The target is a TNase-like domain-containing protein from Hyphomicrobiales.

Target sequence: MKQASFAVLAAFGLCASAQAQDASESAVPTPLAVSKSAQLLTGDTWRDGDHLFRLYGVQSCLRGTSAEEQNGNKIDCGNTSLAHLAALFDSAAVTCQPIGYALDKAVFVVCGAQLNGDTIDVGTALIATGYAFAATTANGKAVNENYLIAEINAKMKRAGLWGTTFRHPVRLLLNKRSERQHETR

Starting binder sequence: MSEFEEILRQAQNIIQGEGMLNKKEEKKMRKVLKKKYKIFKKKGLSEEEMVEELIKVFYKTKKEMRK

The predicted pose of the binder on its target:
């Protein structure tokens, strides 16, 4: 009667996970410095090389729309938003965290600006000074609550564009036939 | 720049932050929207009408992808 002692060492089970489910596509690139060669397109969107970047939760005023100052002077509302983004990019070191992708292939970002030893959220800075606005859902809900709070405060103080007569860009984008120009006073 | 890409740019401006997708979602969404764009174009929808209809398709598709 023979007794066979089995060498138990079965083949490695390391490949048993060969059919594992796909890992999530959640990897986000490291923060990016805003290039000095960046081409600003609007007060919330710029191009650097083949890459388009868009501030998440921020809606600048629309280029080609007007804002009327109290003295009756008319300015381009979108160019005004753009000029203030340009001033911020010129006066501060800005770094951006990519967080997702847009339908137009833009990379959605959240950016911080170094100003006088402080780091300030770029979206908050633009909105609190009245040169950009809180983006919303189609139902009018804020994408970022802190940006909505900043906009409310800017409006109450009549900061920036809130001191003019202008058409709110979020309302324009949501209402194709809106006649609500007077709401921005 | 193609008509389709211009329509997506306009749609993105209207939907704002709701248009944020991860990389996998963005690829799938663009395929769905391009297929619907071709149908709407063949039906003779104007560019403005196509933007409106593709936004509806976007919200329906996003809801389905995130179930």
């Amino acid at each position: 009667m023979k007794q066979a002692s089995f060498a138990v060492l079965a083949a490695f089970g390391l490949c048993a996970s060969a059919q594992a489910q796909d890992a999530s596509e959640s990897a986000v690139p490291t923060p990016l410095a805003v290039s000095k060669s960046a081409q600003l397109l609007t007060g919330d969107t710029w191009r650097d090389g083949d890459h388009l970047f868009r501030l998440y939760g921020v809606q600048s005023c629309l280029r080609g729309t007007s804002a009327e100052e109290q003295n009756g002077n008319k300015i381009d509302c979108g160019n005004t938003s753009l000029a203030h983004l340009a001033a911020l990019f010129d006066s501060a070191a800005v770094t951006c965290q990519p967080i997702g992708y847009a339908l137009d292939k833009a990379v959605f970002v959240v950016c911080g600006a170094q100003l006088n030893g402080d780091t300030i959220d770029v979206g908050t800075a633009l909105i609190a000074t009245g040169y950009a606005f809180a983006a919303t859902t189609a139902n009018g809900k804020a994408v970022n609550e802190n940006y909505l709070i900043a906009e409310i405060n800017a409006k109450m103080k009549r900061a920036g564009l809130w001191g003019t007569t202008f058409r709110h860009p979020v309302r324009l984008l949501l209402n194709k036939r809106s006649e609500r120009q007077h709401e921005t006073r | 720049m193609s008509e389709f890409e211009e329509i997506l740019r306009q749609a993105q401006n209207i939907i704002q932050g709701e248009g944020m997708l991860n990389k996998k979602e963005e690829k799938k969404m663009r395929k769905v929207l391009k297929k619907k764009y071709k149908i709407f174009k063949k039906k003779g929808l104007s560019e403005e009408e196509m933007v409106e209809e593709l936004i509806k398709v976007f919200y329906k598709t996003k809801k389905e992808m995130r179930k």

All structures and effects described here are predicted by computation, and none is measured by experiment.

The first trial makes two mutations in the starting binder, G to K at position 19 and F to Q at position 58. G19, in a loop, grazes the target's Y101, A102, L103 and F108, while F58, in helix 3, rests on the target's L103. Our model estimates that the pair greatly diminishes binding, and the starting design remains the parent, the best design so far. The variant has no reliable placement on the target. Lysine may crowd the loop, or glutamine may remove hydrophobic support, but the two effects cannot be separated.

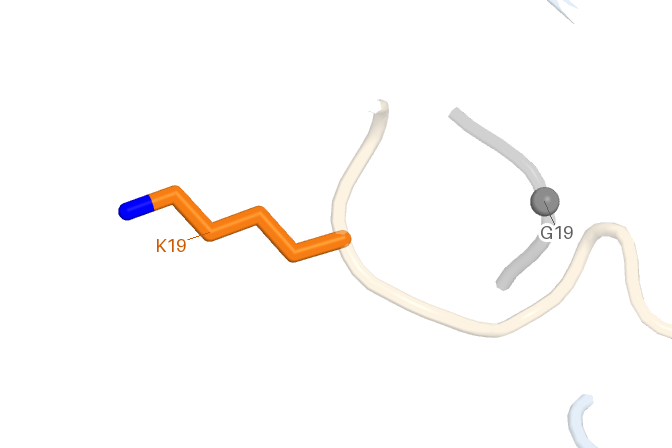
G to K at position 19, overlaid on the parent's pose with no target residue near enough to draw; close-ups show old side chains in gray, new ones in orange and target residues in blue. Here and below, any dashes link polar atoms that lie close in one sampled model; the text goes by what most predictions agree on, which may be fewer bonds.

The second trial changes K to L at position 23, in helix 2, where the lysine lies against the target's Y101. Carrying this mutation, the binder is expected to attach less firmly, so it is set aside. Leucine still meets Y101, so the local contact does not explain the result. The losses are in helix 1, where Q12 leaves the target's F108, and N13 and I14 leave its L173.

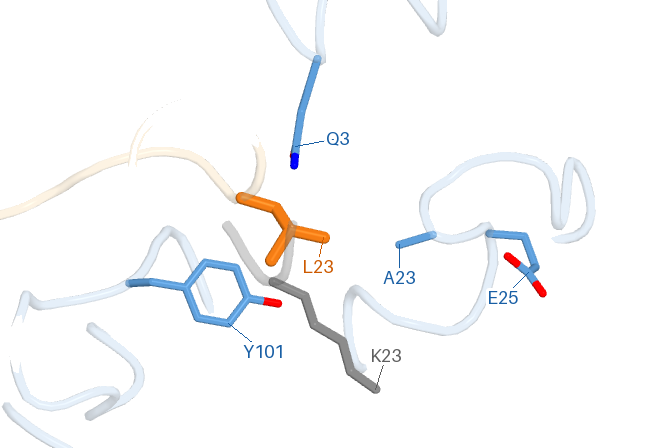
K to L at position 23, with target residues Q3, A23, E25 and Y101.

The third trial changes E to R at position 26, another helix 2 residue touching the target's Y101. The predicted effect on binding is strongly unfavorable, and the parent stands. Arginine keeps that contact, and the binder's E52 gains a salt bridge to the target's R180, but helix 1 loses contacts with the target's R54, L103 and L173. A positive charge near the target's K105 may push the binder out of position.

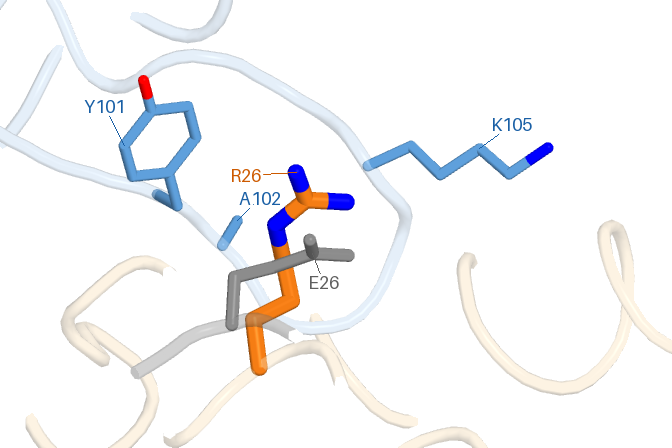
E to R at position 26, with target residues Y101, A102 and K105.

The fourth trial changes R to Y at position 9, in helix 1, where the arginine only brushes the target's D104. The mutation weakens predicted affinity and is dropped. Tyrosine makes fuller contact with D104, but a neutral ring may be a poor substitute for a positive charge near an aspartate.

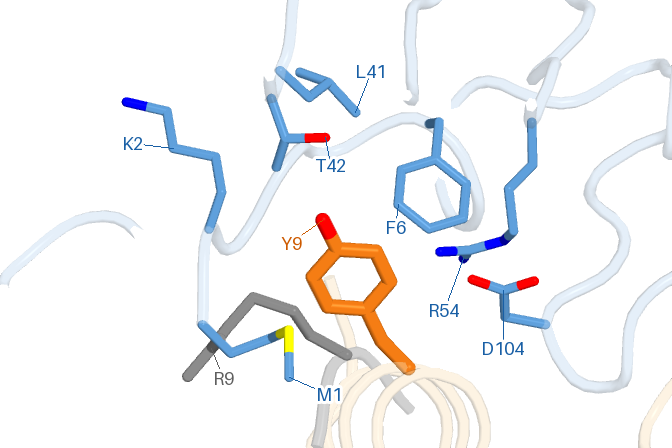
R to Y at position 9, with target residues including R54 and D104.

The fifth trial combines I to F at position 15 with R to D at position 30. I15, in helix 1, leans on the target's L103. R30, in helix 2, hydrogen-bonds to the L103 backbone and lies against the target's K105 despite their like charges. In the model, this variant performs far worse than the parent and is discarded. D30 forms a salt bridge with K105, but the backbone bond is gone, and F15 leaves L103 to skim the target's R177. Helix 1 also rearranges its contacts. The new charge pair apparently cannot offset these changes, though neither mutation can be blamed alone.

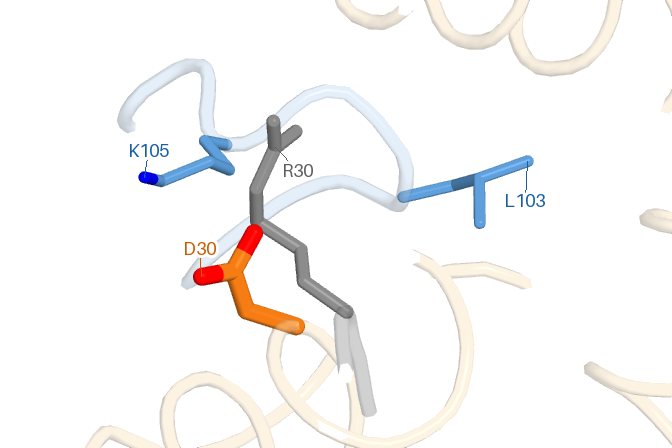
R to D at position 30, with target residues L103 and K105.

The sixth trial changes Q to L at position 12. This helix 1 glutamine sits against the target's A102, D104 and F108 and hydrogen-bonds to the backbone of its L103. The binder with leucine is predicted to underperform the parent by a wide margin, and the glutamine stays. The model finds no dependable binding mode. Leucine is similar in size but has no side-chain amide, which suggests that the hydrogen bond is an anchor.

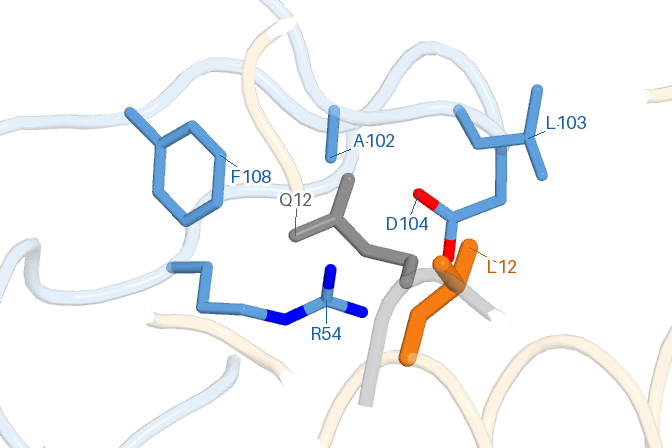
Q to L at position 12, with target residues R54, A102, L103, D104 and F108.

The seventh trial changes M to I at position 20, a loop residue nestled among the target's Y56, I99, G100 and F108. Our model estimates that the mutation boosts binding, and this variant becomes the parent. Isoleucine touches the same residues, although the binder's N13 and I14 lose contact with the target's L173, and its L33 with the target's L103. The contacts alone do not explain the gain. A branched, less flexible side chain may fill this hydrophobic site with less loss of freedom.

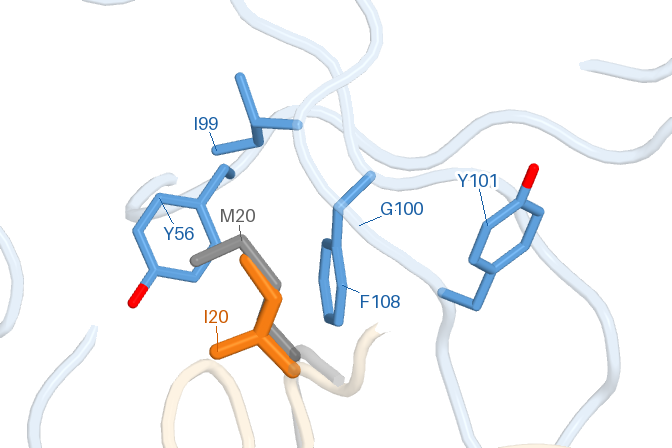
M to I at position 20, with target residues Y56, I99, G100, Y101 and F108.

The eighth trial pairs N to D at position 13 with G to P at position 17. N13, in helix 1, hydrogen-bonds to the target's R54, and G17, in the loop, has only slight contact with the target's Y56 and V143. Carrying both mutations, the binder is expected to attach more firmly, and both pass into the new parent. D13 makes a salt bridge with R54, and P17 settles against the target's Y56, A135, T136 and V143, while the binder's Q16 loses its bond to the T136 backbone. Charge pairing, added packing and a stiffer loop could each contribute.

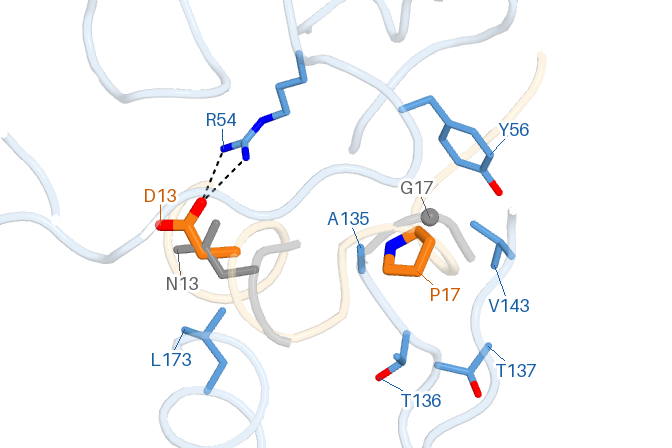
N to D at position 13 and G to P at position 17, with target residues including R54, Y56, A135, T136 and V143.

The ninth trial makes Q to W at position 10 and E to K at position 26. Q10, in helix 1, has no lasting contact with the target, and E26 touches the target's Y101. The computed call on binding is unfavorable, so neither is kept. W10 also finds no steady partner, K26 stays on Y101, and the binder's Q12 shifts from the target's R54 toward its L103. The result fits the earlier sign that positive charge is unwelcome at position 26, although tryptophan may share responsibility.

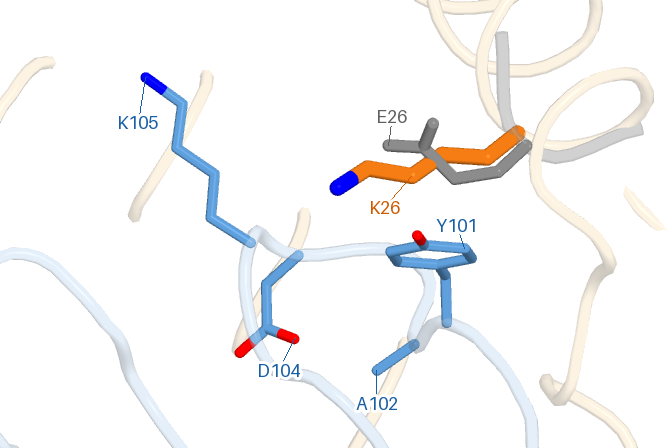
E to K at position 26, with target residues Y101, A102, D104 and K105.

The tenth trial returns to K to L at position 23, where the current parent's lysine still lies on the target's Y101. Here the mutation leaves predicted affinity about as it is, and the parent is unchanged. Leucine keeps the contact, with no losses elsewhere. Its earlier cost therefore seems to depend on the rest of the binder.

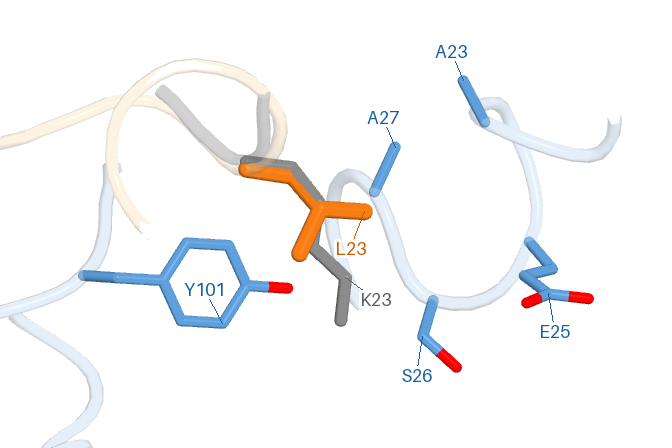
K to L at position 23, with target residues A23, E25, S26, A27 and Y101.

The eleventh trial changes I to V at position 14, in helix 1, where the isoleucine lightly touches the target's L173 and R177. The variant is computed to perform worse than the parent and is not retained. Valine rests on R177, but the binder's Q12 loses contact with the target's R54. The shorter side chain may seat the helix differently, though the contacts give no clear cause.

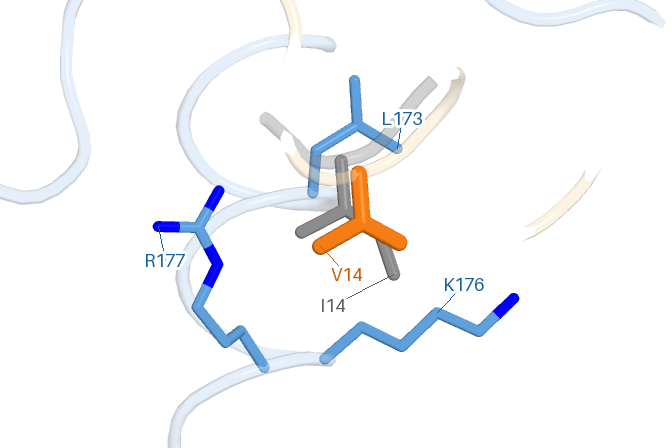
I to V at position 14, with target residues L173, K176 and R177.

The twelfth trial changes Q to G at position 16, a loop residue that now hydrogen-bonds to the target's Q59. The binder with glycine is predicted to outbind the parent and replaces it. G16 only grazes the target's F108. The binder's Q12 and D13 lose their contact and salt bridge with the target's R54, and I15 leaves the target's L103. These losses cannot account for an improvement, but glycine may let the loop bend more comfortably just before P17.

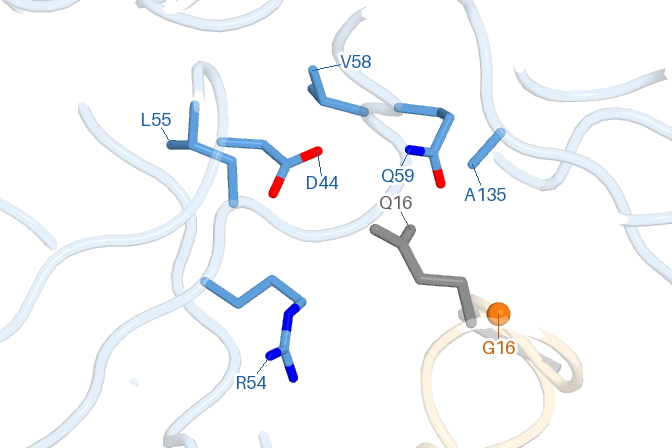
Q to G at position 16, with target residues including R54, Q59 and A135.

The thirteenth trial changes E to R at position 52, in helix 3, where the glutamate just reaches the target's Q181. Our model estimates essentially no change in binding, and the parent is kept. R52 lies against the target's R180 and forms a salt bridge with its E183. The binder's Q12 regains the target's R54 and F108, and D13 pairs with R54 again. Exposed charge pairs at the rim may add little because they compete with water.

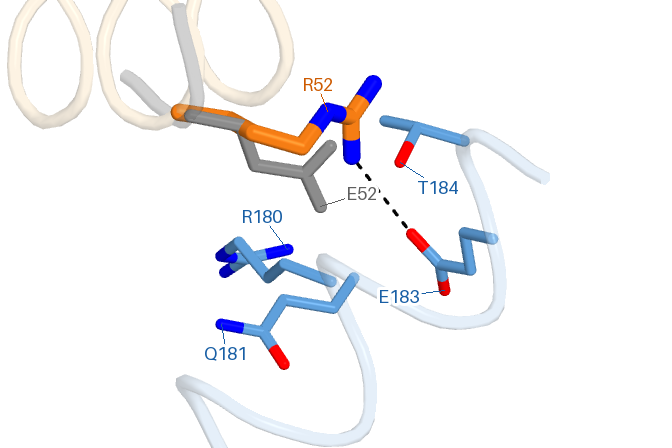
E to R at position 52, with target residues R180, Q181, E183 and T184.

The fourteenth trial changes K to R at position 23, again beside the target's Y101. Carrying arginine, the binder is expected to attach with about equal firmness, so lysine stays. Arginine preserves the contact, probably because the hydrocarbon portions of lysine, leucine and arginine can all lie along the ring.

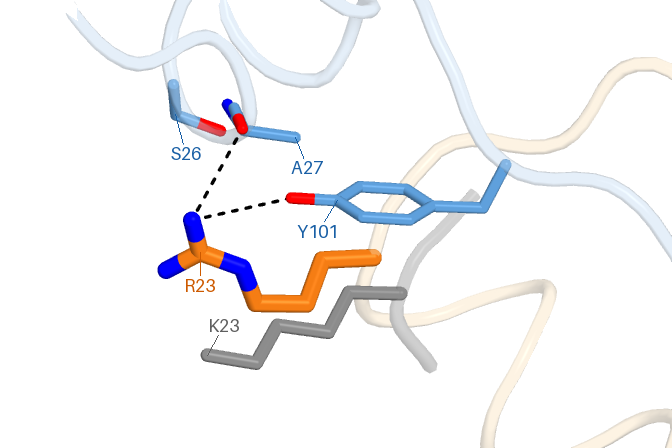
K to R at position 23, with target residues S26, A27 and Y101.

The fifteenth trial changes I to E at position 14, which in this parent rests on the target's R177. The predicted effect on binding is neutral, and the mutation is not adopted. Glutamate keeps that contact and adds a salt bridge to the target's R180, while the binder's Q12 and D13 recover the same contacts as with R52. The cost of shedding water may cancel the attraction.

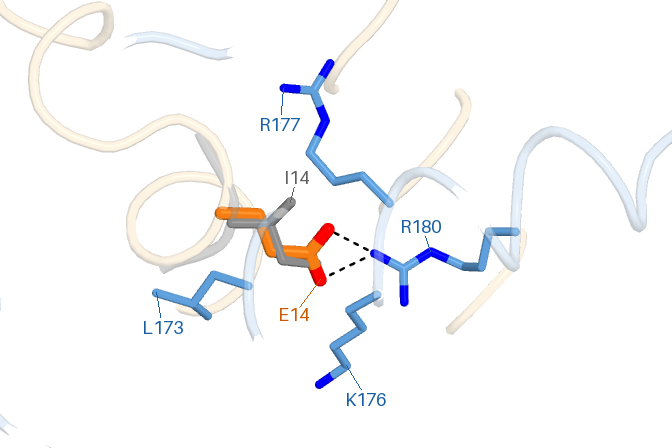
I to E at position 14, with target residues L173, K176, R177 and R180.

The best design is the one from the twelfth trial, with N to D at position 13, Q to G at position 16, G to P at position 17 and M to I at position 20. Its interface is modelled with confidence, and its predicted binding is far better than that of the starting binder.

Final binder sequence: MSEFEEILRQAQDIIGPEGILNKKEEKKMRKVLKKKYKIFKKKGLSEEEMVEELIKVFYKTKKEMRK

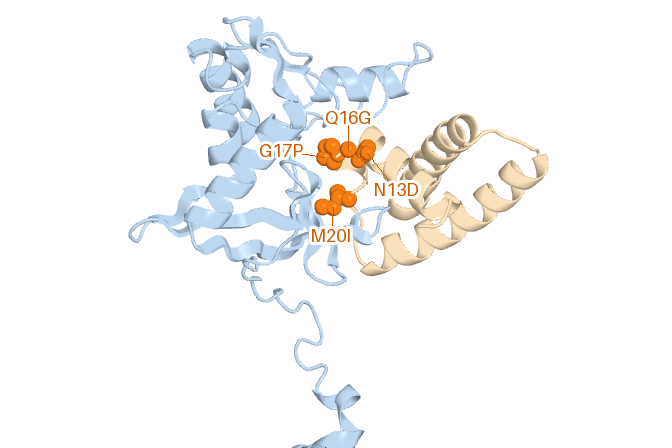
The final complex, with the target in pale blue, the binder in pale orange and the side chains that differ from the start as orange spheres.

The predictions favor a binder that grips the target's stretch from I99 to K105 with both hydrogen bonds and packing. The binder's Q12 and R30 offer polar side chains to the backbone of the target's L103, while its L33 and F58 supply hydrophobic contact with that leucine. The binder's L21 pairs backbone to backbone with the target's Y101, which K23 and E26 also touch. Position 23 tolerates leucine or arginine in the later designs.

In the binder's loop, the predictions favor glycine at 16 and a branched hydrophobic residue at 20, facing the target's Y56, I99, G100 and F108. Proline at 17 covers the target's Y56, A135, T136 and V143, although it is tested only alongside D13, whose salt bridge is absent from the final model. The binder's E18 bonds to the backbone of the target's A138, and I14 and Y59 meet the target's R177.

The predictions argue against leucine at binder position 12, positive charge at 26, tyrosine at 9 and valine at 14. They also disfavor K19 with Q58, and F15 with D30, each judged only as a pair. Extra salt bridges near the target's R180 bring no predicted gain, whereas every predicted improvement includes a change to the loop.